Mutating a minibinder against a bacteriocin immunity protein

The target is a bacteriocin immunity protein from Lactococcus.

Target sequence: MEKFAISNDQEFLEILYNYALNLNIKDRERKIVQLGRKELENKVYSLSVANRMVASFQREAISSRLSKDTSVLYNSLKDYISKNIPLGTPRVAGINAAYDL

Starting binder sequence: SREALIELIRDLVELYSNGNDEILLDVLDNQAFYYKNDPELFKKLITIRTFLKDNIADFKKKGISKDELFDELMKLIE

Predicted structure:
Amino acid sequence: MEKFAISNDQEFLEILYNYALNLNIKDRERKIVQLGRKELENKVYSLSVANRMVASFQREAISSRLSKDTSVLYNSLKDYISKNIPLGTPRVAGINAAYDL
Amino acid sequence: SREALIELIRDLVELYSNGNDEILLDVLDNQAFYYKNDPELFKKLITIRTFLKDNIADFKKKGISKDELFDELMKLIE
Repeated sequence: MEKFAISNDQEFLEILYNYALNLNIKDRERKIVQLGRKELENKVYSLSVANRMVASFQREAISSRLSKDTSVLYNSLKDYISKNIPLGTPRVAGINAAYDL
Repeated sequence: SREALIELIRDLVELYSNGNDEILLDVLDNQAFYYKNDPELFKKLITIRTFLKDNIADFKKKGISKDELFDELMKLIE
């Protein structure tokens, strides 16, 4: 699946800035990007932000198909989380938990 | 709880219907991790995941309806 590497917090923030301006993503997807960007600007732990963005995109996907560009971001965030979570299991929200953004 | 599984199955059916197949399996992985300390629920989640991983490409090819998929998944939690 198409994805790009995210190497550090500064790159993550820059990616979200660029995605907020991406004309090919849906309005609800842009809102998720904007919320994640705001949290990174407020120095929230970046892996927590990435994990909650993934959960938010998953919930959005129940209602409609994710745009192509958002699917690329989604896969890239999954990869970032996978590479940076210590041994053991990462984050997860329950079926009805308020874990997303 | 059984109600939580039924709600998940409804969400999985919607994910399938929207063509979000990869996300569907990711959701199941997240749910299995969340319920890892509930052995009975965890087993059912893994059963659902295995079933979908093995069959979802075929279901898409055959055009299985939302109602048909719902019925199949409900059989797995009996």

All structures and effects on binding described here come from a predictive model, and none is a laboratory measurement.

The first variant carries D26W+N30Y in the binder's second helix, and predicted affinity falls sharply. In the parent sequence, D26 forms a hydrogen bond with target Y74 and a salt bridge with target K78, while N30 hydrogen bonds to target Q58. With aromatic rings in both places, the model cannot position the binder reliably. Lost charge pairing and added bulk are plausible causes, although the two mutations cannot be judged separately. The starting design remains the parent sequence.

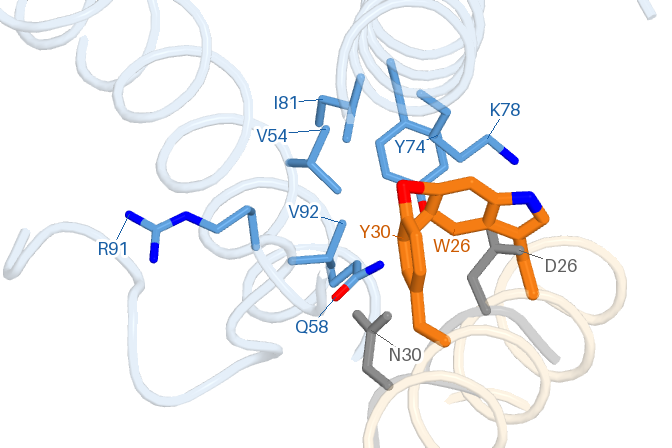
D26W+N30Y near target Q58, Y74 and K78, with old side chains in gray, new ones in orange and target residues in blue. Here and below, any dashes link polar atoms that lie close in one sampled model; the discussion ignores those that don't recur across predictions.

With L15F, in the first helix, computed binding goes down. Leucine rests against target A61 and I62, and phenylalanine touches the same residues. The contacts alone do not explain the loss, but a broad, rigid ring may fit this hydrophobic patch less well than a branched aliphatic chain. L15 is retained.

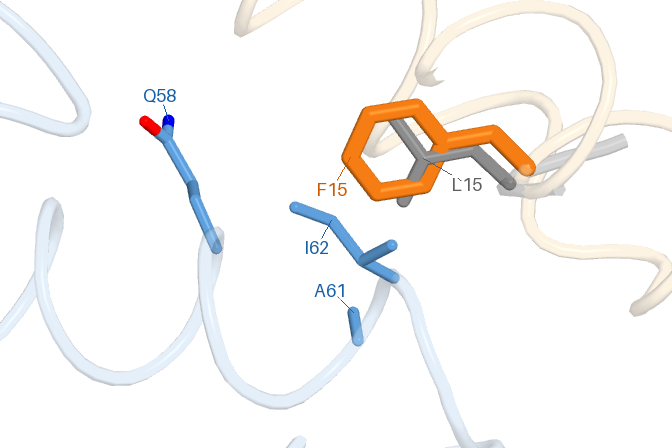
L15F beside target Q58, A61 and I62.

G19I, in the loop between the first two helices, is computed to be strongly unfavorable. The glycine only grazes target R65, yet its replacement leaves no dependable model of the complex. Glycine can adopt backbone angles that are costly for a β-branched residue such as isoleucine, so its role may be to shape the loop. It stays in place.

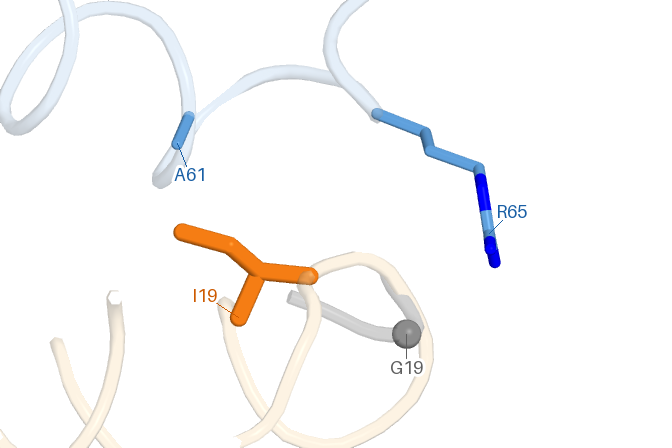
G19I near target A61 and R65, with the variant superimposed on the pose of the parent sequence.

Predicted affinity falls steeply for E7P+D26T, and the variant is discarded. Binder E7 has only marginal contact with target N96, but proline lacks an amide hydrogen and could disrupt the first helix. Threonine at position 26 lacks the charge that pairs with target K78. Either change could explain why the binding geometry becomes uncertain.

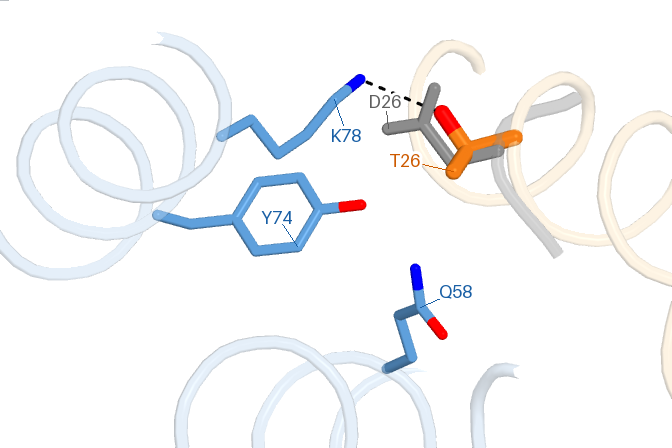
D26T with target Q58, Y74 and K78.

A4Q+N18V is computed to be unfavorable. In the first helix, A4 brushes target I95, whereas Q4 has no consistent partner. At the end of that helix, N18 hydrogen bonds to the backbone of target A61 and I62 and lies against S64. Valine cannot make these bonds and instead touches target S63, S64 and R65. New hydrogen bonds appear from the backbone of binder G19 to target R65 and from binder N30 to target R91, but they apparently do not compensate. Neither mutation is kept.

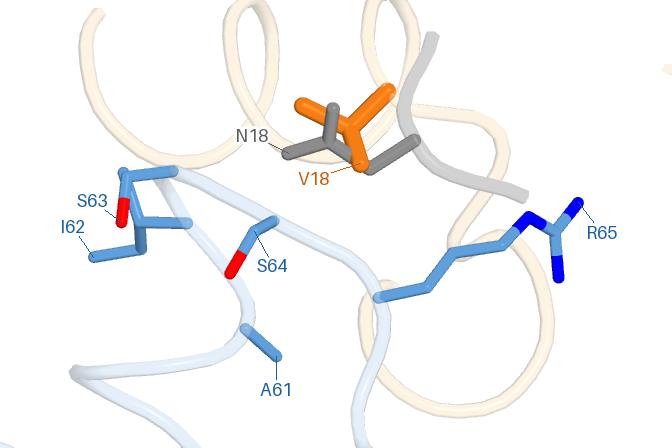
N18V among target A61, I62, S63, S64 and R65.

Y34Q+Y35A leaves computed binding essentially unchanged. These tyrosines of the second helix lie against the target's C-terminal region, Y34 on A93 and G94, and Y35 on I95. Glutamine keeps only a faint contact, and alanine keeps no steady one. Since both rings can go at little predicted cost, their packing probably contributes little. With no gain, the parent sequence stands.

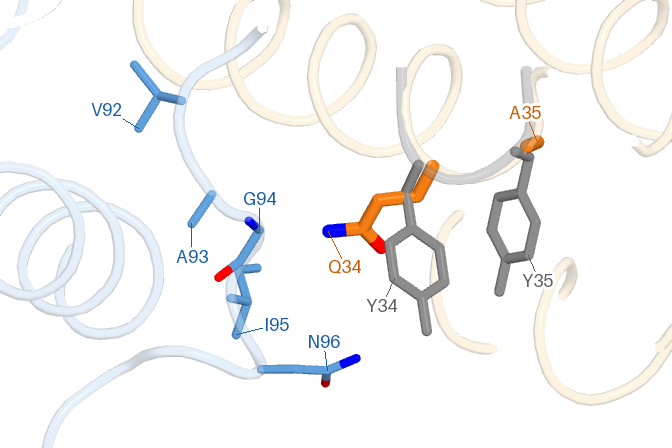
Y34Q+Y35A alongside target residues V92 through N96.

Q31S, in the same helix, is likewise computed to be about neutral and is not adopted. Q31 hydrogen bonds to the backbone of target A93 and I95 and leans on G94 and I95, while the shorter serine makes no lasting contact. A hydrogen bond can thus be present in a model without being important, perhaps because water serves the same groups just as well.

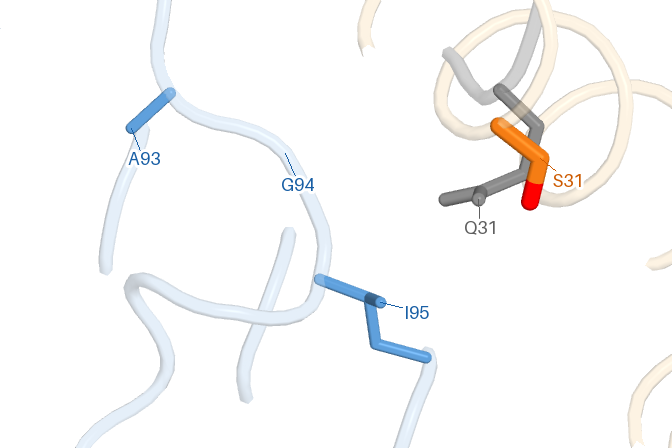
Q31S near target A93, G94 and I95.

Predicted affinity falls with Y35R. Arginine gives up the tyrosine's contact with target I95, and the neighboring binder residues F33 and Y34 lose their packing against target P90 and A93, respectively. Alanine was tolerated here in combination with Y34Q, so the problem is more likely the long, positive side chain than the missing ring. Y35 is retained.

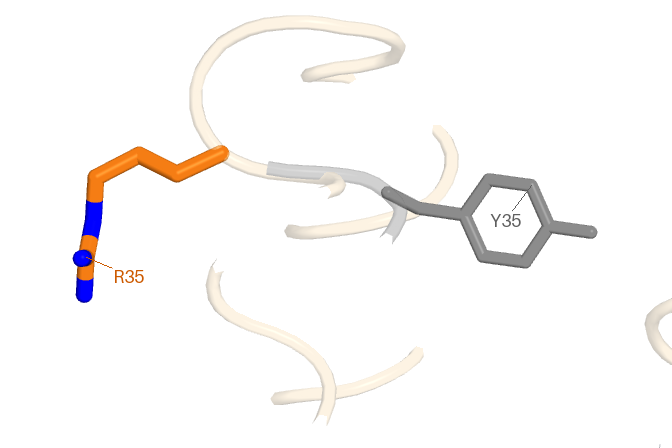
Y35R, with the old binder superimposed on the new pose and no target residue near enough to be drawn.

For D26F+Y34W, computed binding goes down a long way, and the model finds no trustworthy arrangement of the two chains. Phenylalanine cannot reproduce the bonds from D26 to target Y74 and K78, and tryptophan puts a larger ring where Y34 met target A93 and G94. All three variants that replace D26 show large predicted losses, which suggests that the aspartate matters, although each has a second mutation. The parent sequence is unchanged.

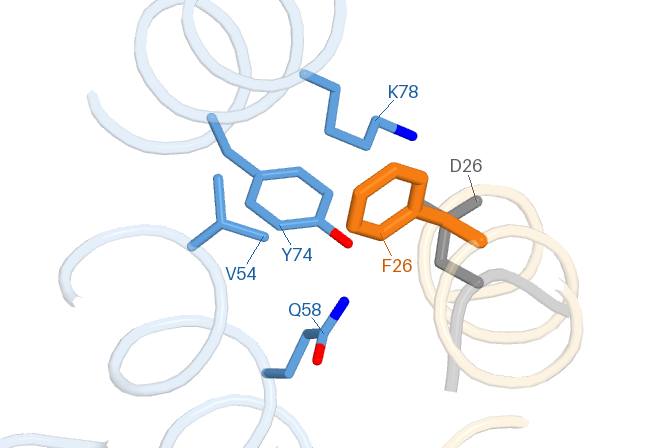
D26F with target V54, Q58, Y74 and K78.

With E14S+Y34L, predicted affinity rises. In the first helix, serine keeps the contact that glutamate made with target I62. L34 only skims target A93 and N96, in place of the tyrosine's packing on A93 and G94. Elsewhere, binder N20 gains a hydrogen bond to the backbone of target L66, and binder I23 loses contact with target A61. The binder may settle a little differently, or benefit from having less charge beside the hydrophobic I62, but neither mutation can be credited alone. This variant becomes the parent sequence.

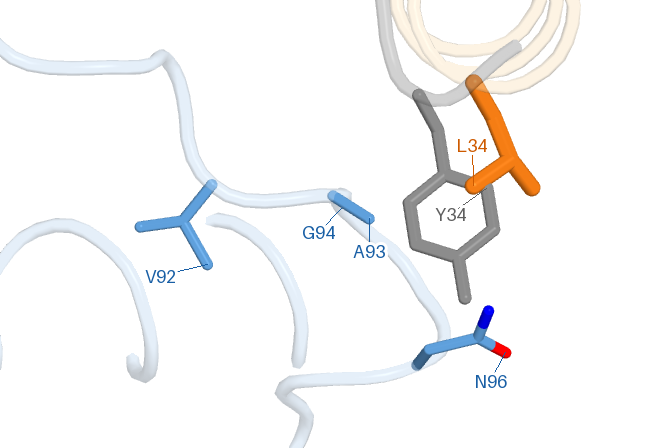
Y34L near target V92, A93, G94 and N96.

On this background, N18L is computed to be unfavorable and is set aside. Leucine touches target S63 and S64 but cannot make asparagine's hydrogen bonds to the backbone of A61 and I62. This single mutation agrees with the earlier variant containing N18V. Backbone carbonyls at the end of a target helix often lack partners, and an amide side chain is probably better suited to them than a hydrocarbon.

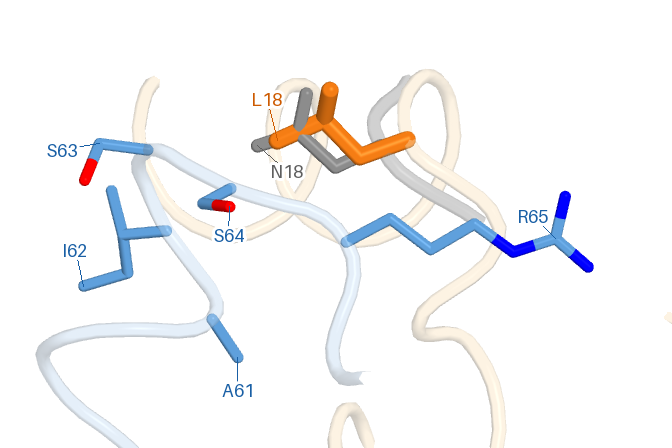
N18L beside target residues A61 through R65.

N20L makes computed binding go down sharply. From the binder's loop, N20 hydrogen bonds to the backbone of target A61, S64 and L66, and also rests on A61. Leucine is similar in size but cannot bond to these groups, and the model no longer docks the binder with confidence. Covering polar backbone without satisfying it is a likely penalty. The mutation is dropped.

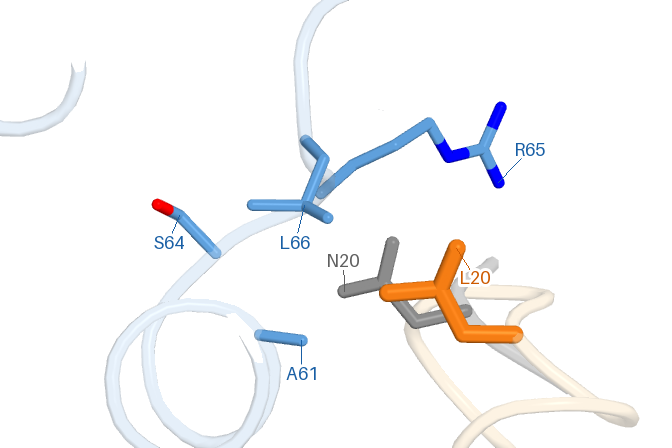
N20L with target A61, S64, R65 and L66.

The pair L15Y+N18L is computed to be highly unfavorable, and it too is dropped. It places a polar ring where L15 met target A61 and I62 and removes the hydrogen bonds of N18 to the same residues. No reliable complex emerges. Because N18L alone has a milder effect, tyrosine probably adds to the damage, consistent with the predicted loss for phenylalanine at position 15.

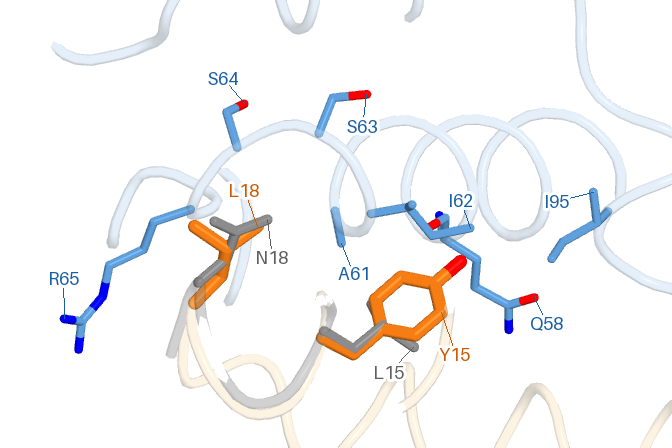
L15Y+N18L near target Q58 and A61 through R65, with the variant overlaid on the pose of the parent sequence.

Predicted affinity falls when E22K reverses a charge early in the second helix. Both side chains touch target M1, and binder I23 even regains contact with target A61, so the contacts offer no direct explanation. Electrostatics may be responsible: E22 forms a salt bridge with target K78 in the starting design, and although that bridge is absent from the current parent sequence, a lysine could be repelled there. E22 is kept.

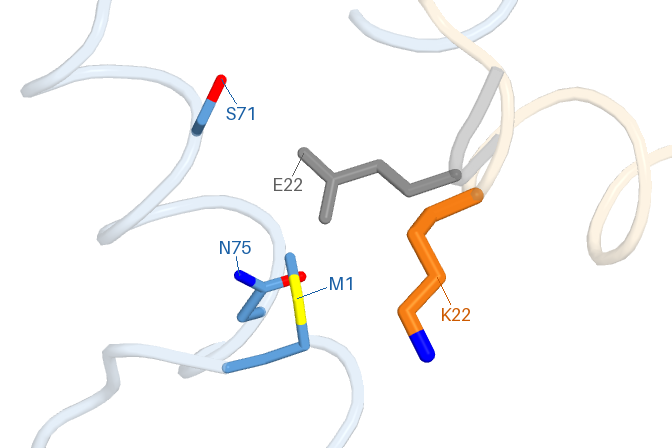
E22K near target M1, S71 and N75.

L15Q brings a large fall in predicted affinity and is rejected. A polar amide replaces the leucine that covered target A61 and I62, and the binder's placement becomes uncertain. Together with the phenylalanine and tyrosine variants, this suggests that position 15 needs both a nonpolar surface and a leucine-like shape.

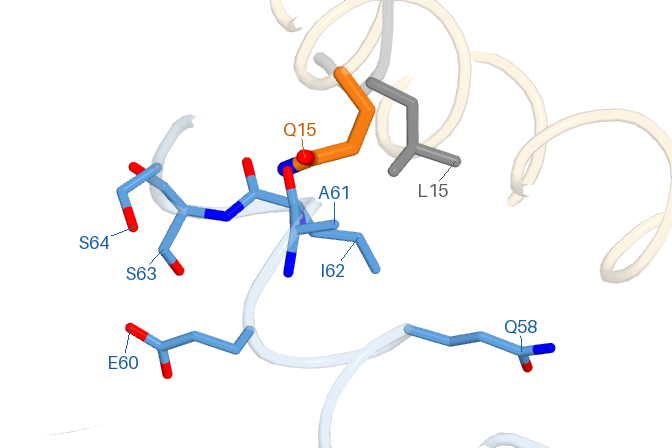
L15Q with target Q58, A61, I62 and their neighbors, the variant being overlaid on the pose of the parent sequence.

With N20E, computed binding goes up substantially. Glutamate gives up asparagine's hydrogen bonds to target A61 and S64, but it still bonds to the backbone of L66, still rests on A61, and now lies along R65. Binder N18 also gains contact with target R65, and binder I23 returns to target A61. A carboxylate is a strong acceptor for a backbone NH, and its charge may suit the nearby arginine, although no salt bridge is seen. The contrast with N20L suggests that a well-placed polar group matters more here than the number of bonds. This variant becomes the parent sequence.

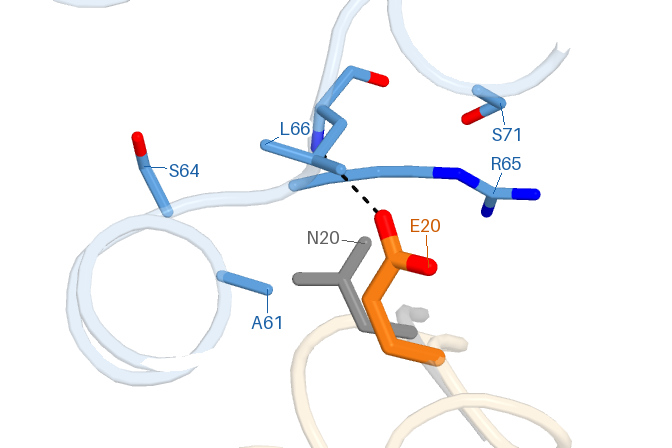
N20E among target A61, S64, R65, L66 and S71.

F33E+K53E produces no appreciable change in predicted affinity. Position 33, in the second helix, only grazes target R91 as either phenylalanine or glutamate, and position 53, in the third helix, has no steady target contact before or after. Added negative charge appears to bring little at these peripheral sites, and the parent sequence is retained.

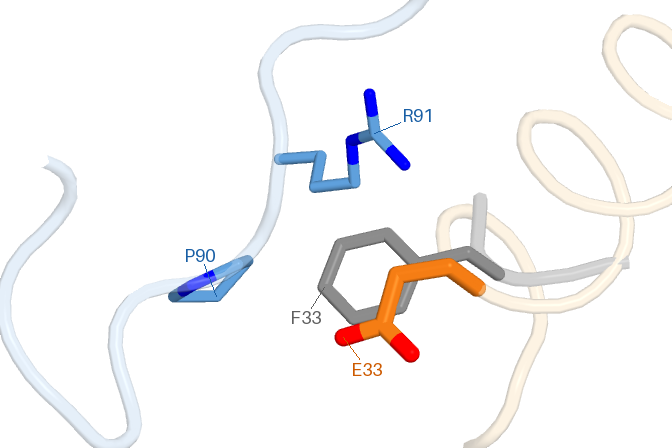
F33E near target P90 and R91.

The best design overall carries E14S+N20E+Y34L. Its predicted affinity is far above that of the starting design, and its interface is modeled with confidence.

Final binder sequence: SREALIELIRDLVSLYSNGEDEILLDVLDNQAFLYKNDPELFKKLITIRTFLKDNIADFKKKGISKDELFDELMKLIE

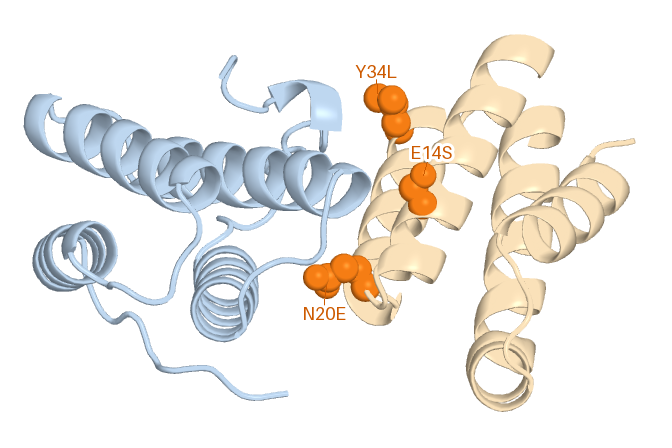
The final complex, with the target in pale blue, the binder in pale orange and the side chains that differ from the start as orange spheres.

The predictions favor a binder that combines close nonpolar packing around target A61 and I62 with polar groups directed at the adjoining backbone. Binder L15 covers these two residues, with D11 and S14 also against I62. Position 18 does best with asparagine, which bonds to the backbone of target A61 and I62, and position 19 with glycine. At position 20, the favored residue is glutamate, bonded to the backbone of target L66 and lying beside R65.

Along the second helix, the predictions support keeping the acidic E22 and D26, which both pair with target K78 in the final model, with D26 also bonded to Y74. Binder I23 fits among target Q58, A61, L66 and Y74, while V27 and N30 meet Q58, although none of these three was tested alone. Positions 31 and 33 to 35 appear to contribute less and tolerate smaller side chains. The changes the predictions discourage are aromatic or polar residues at 15, hydrophobic replacements at 18 to 20, positive charge at 22 or 35 and, on the evidence of paired mutations only, loss of the aspartate at 26.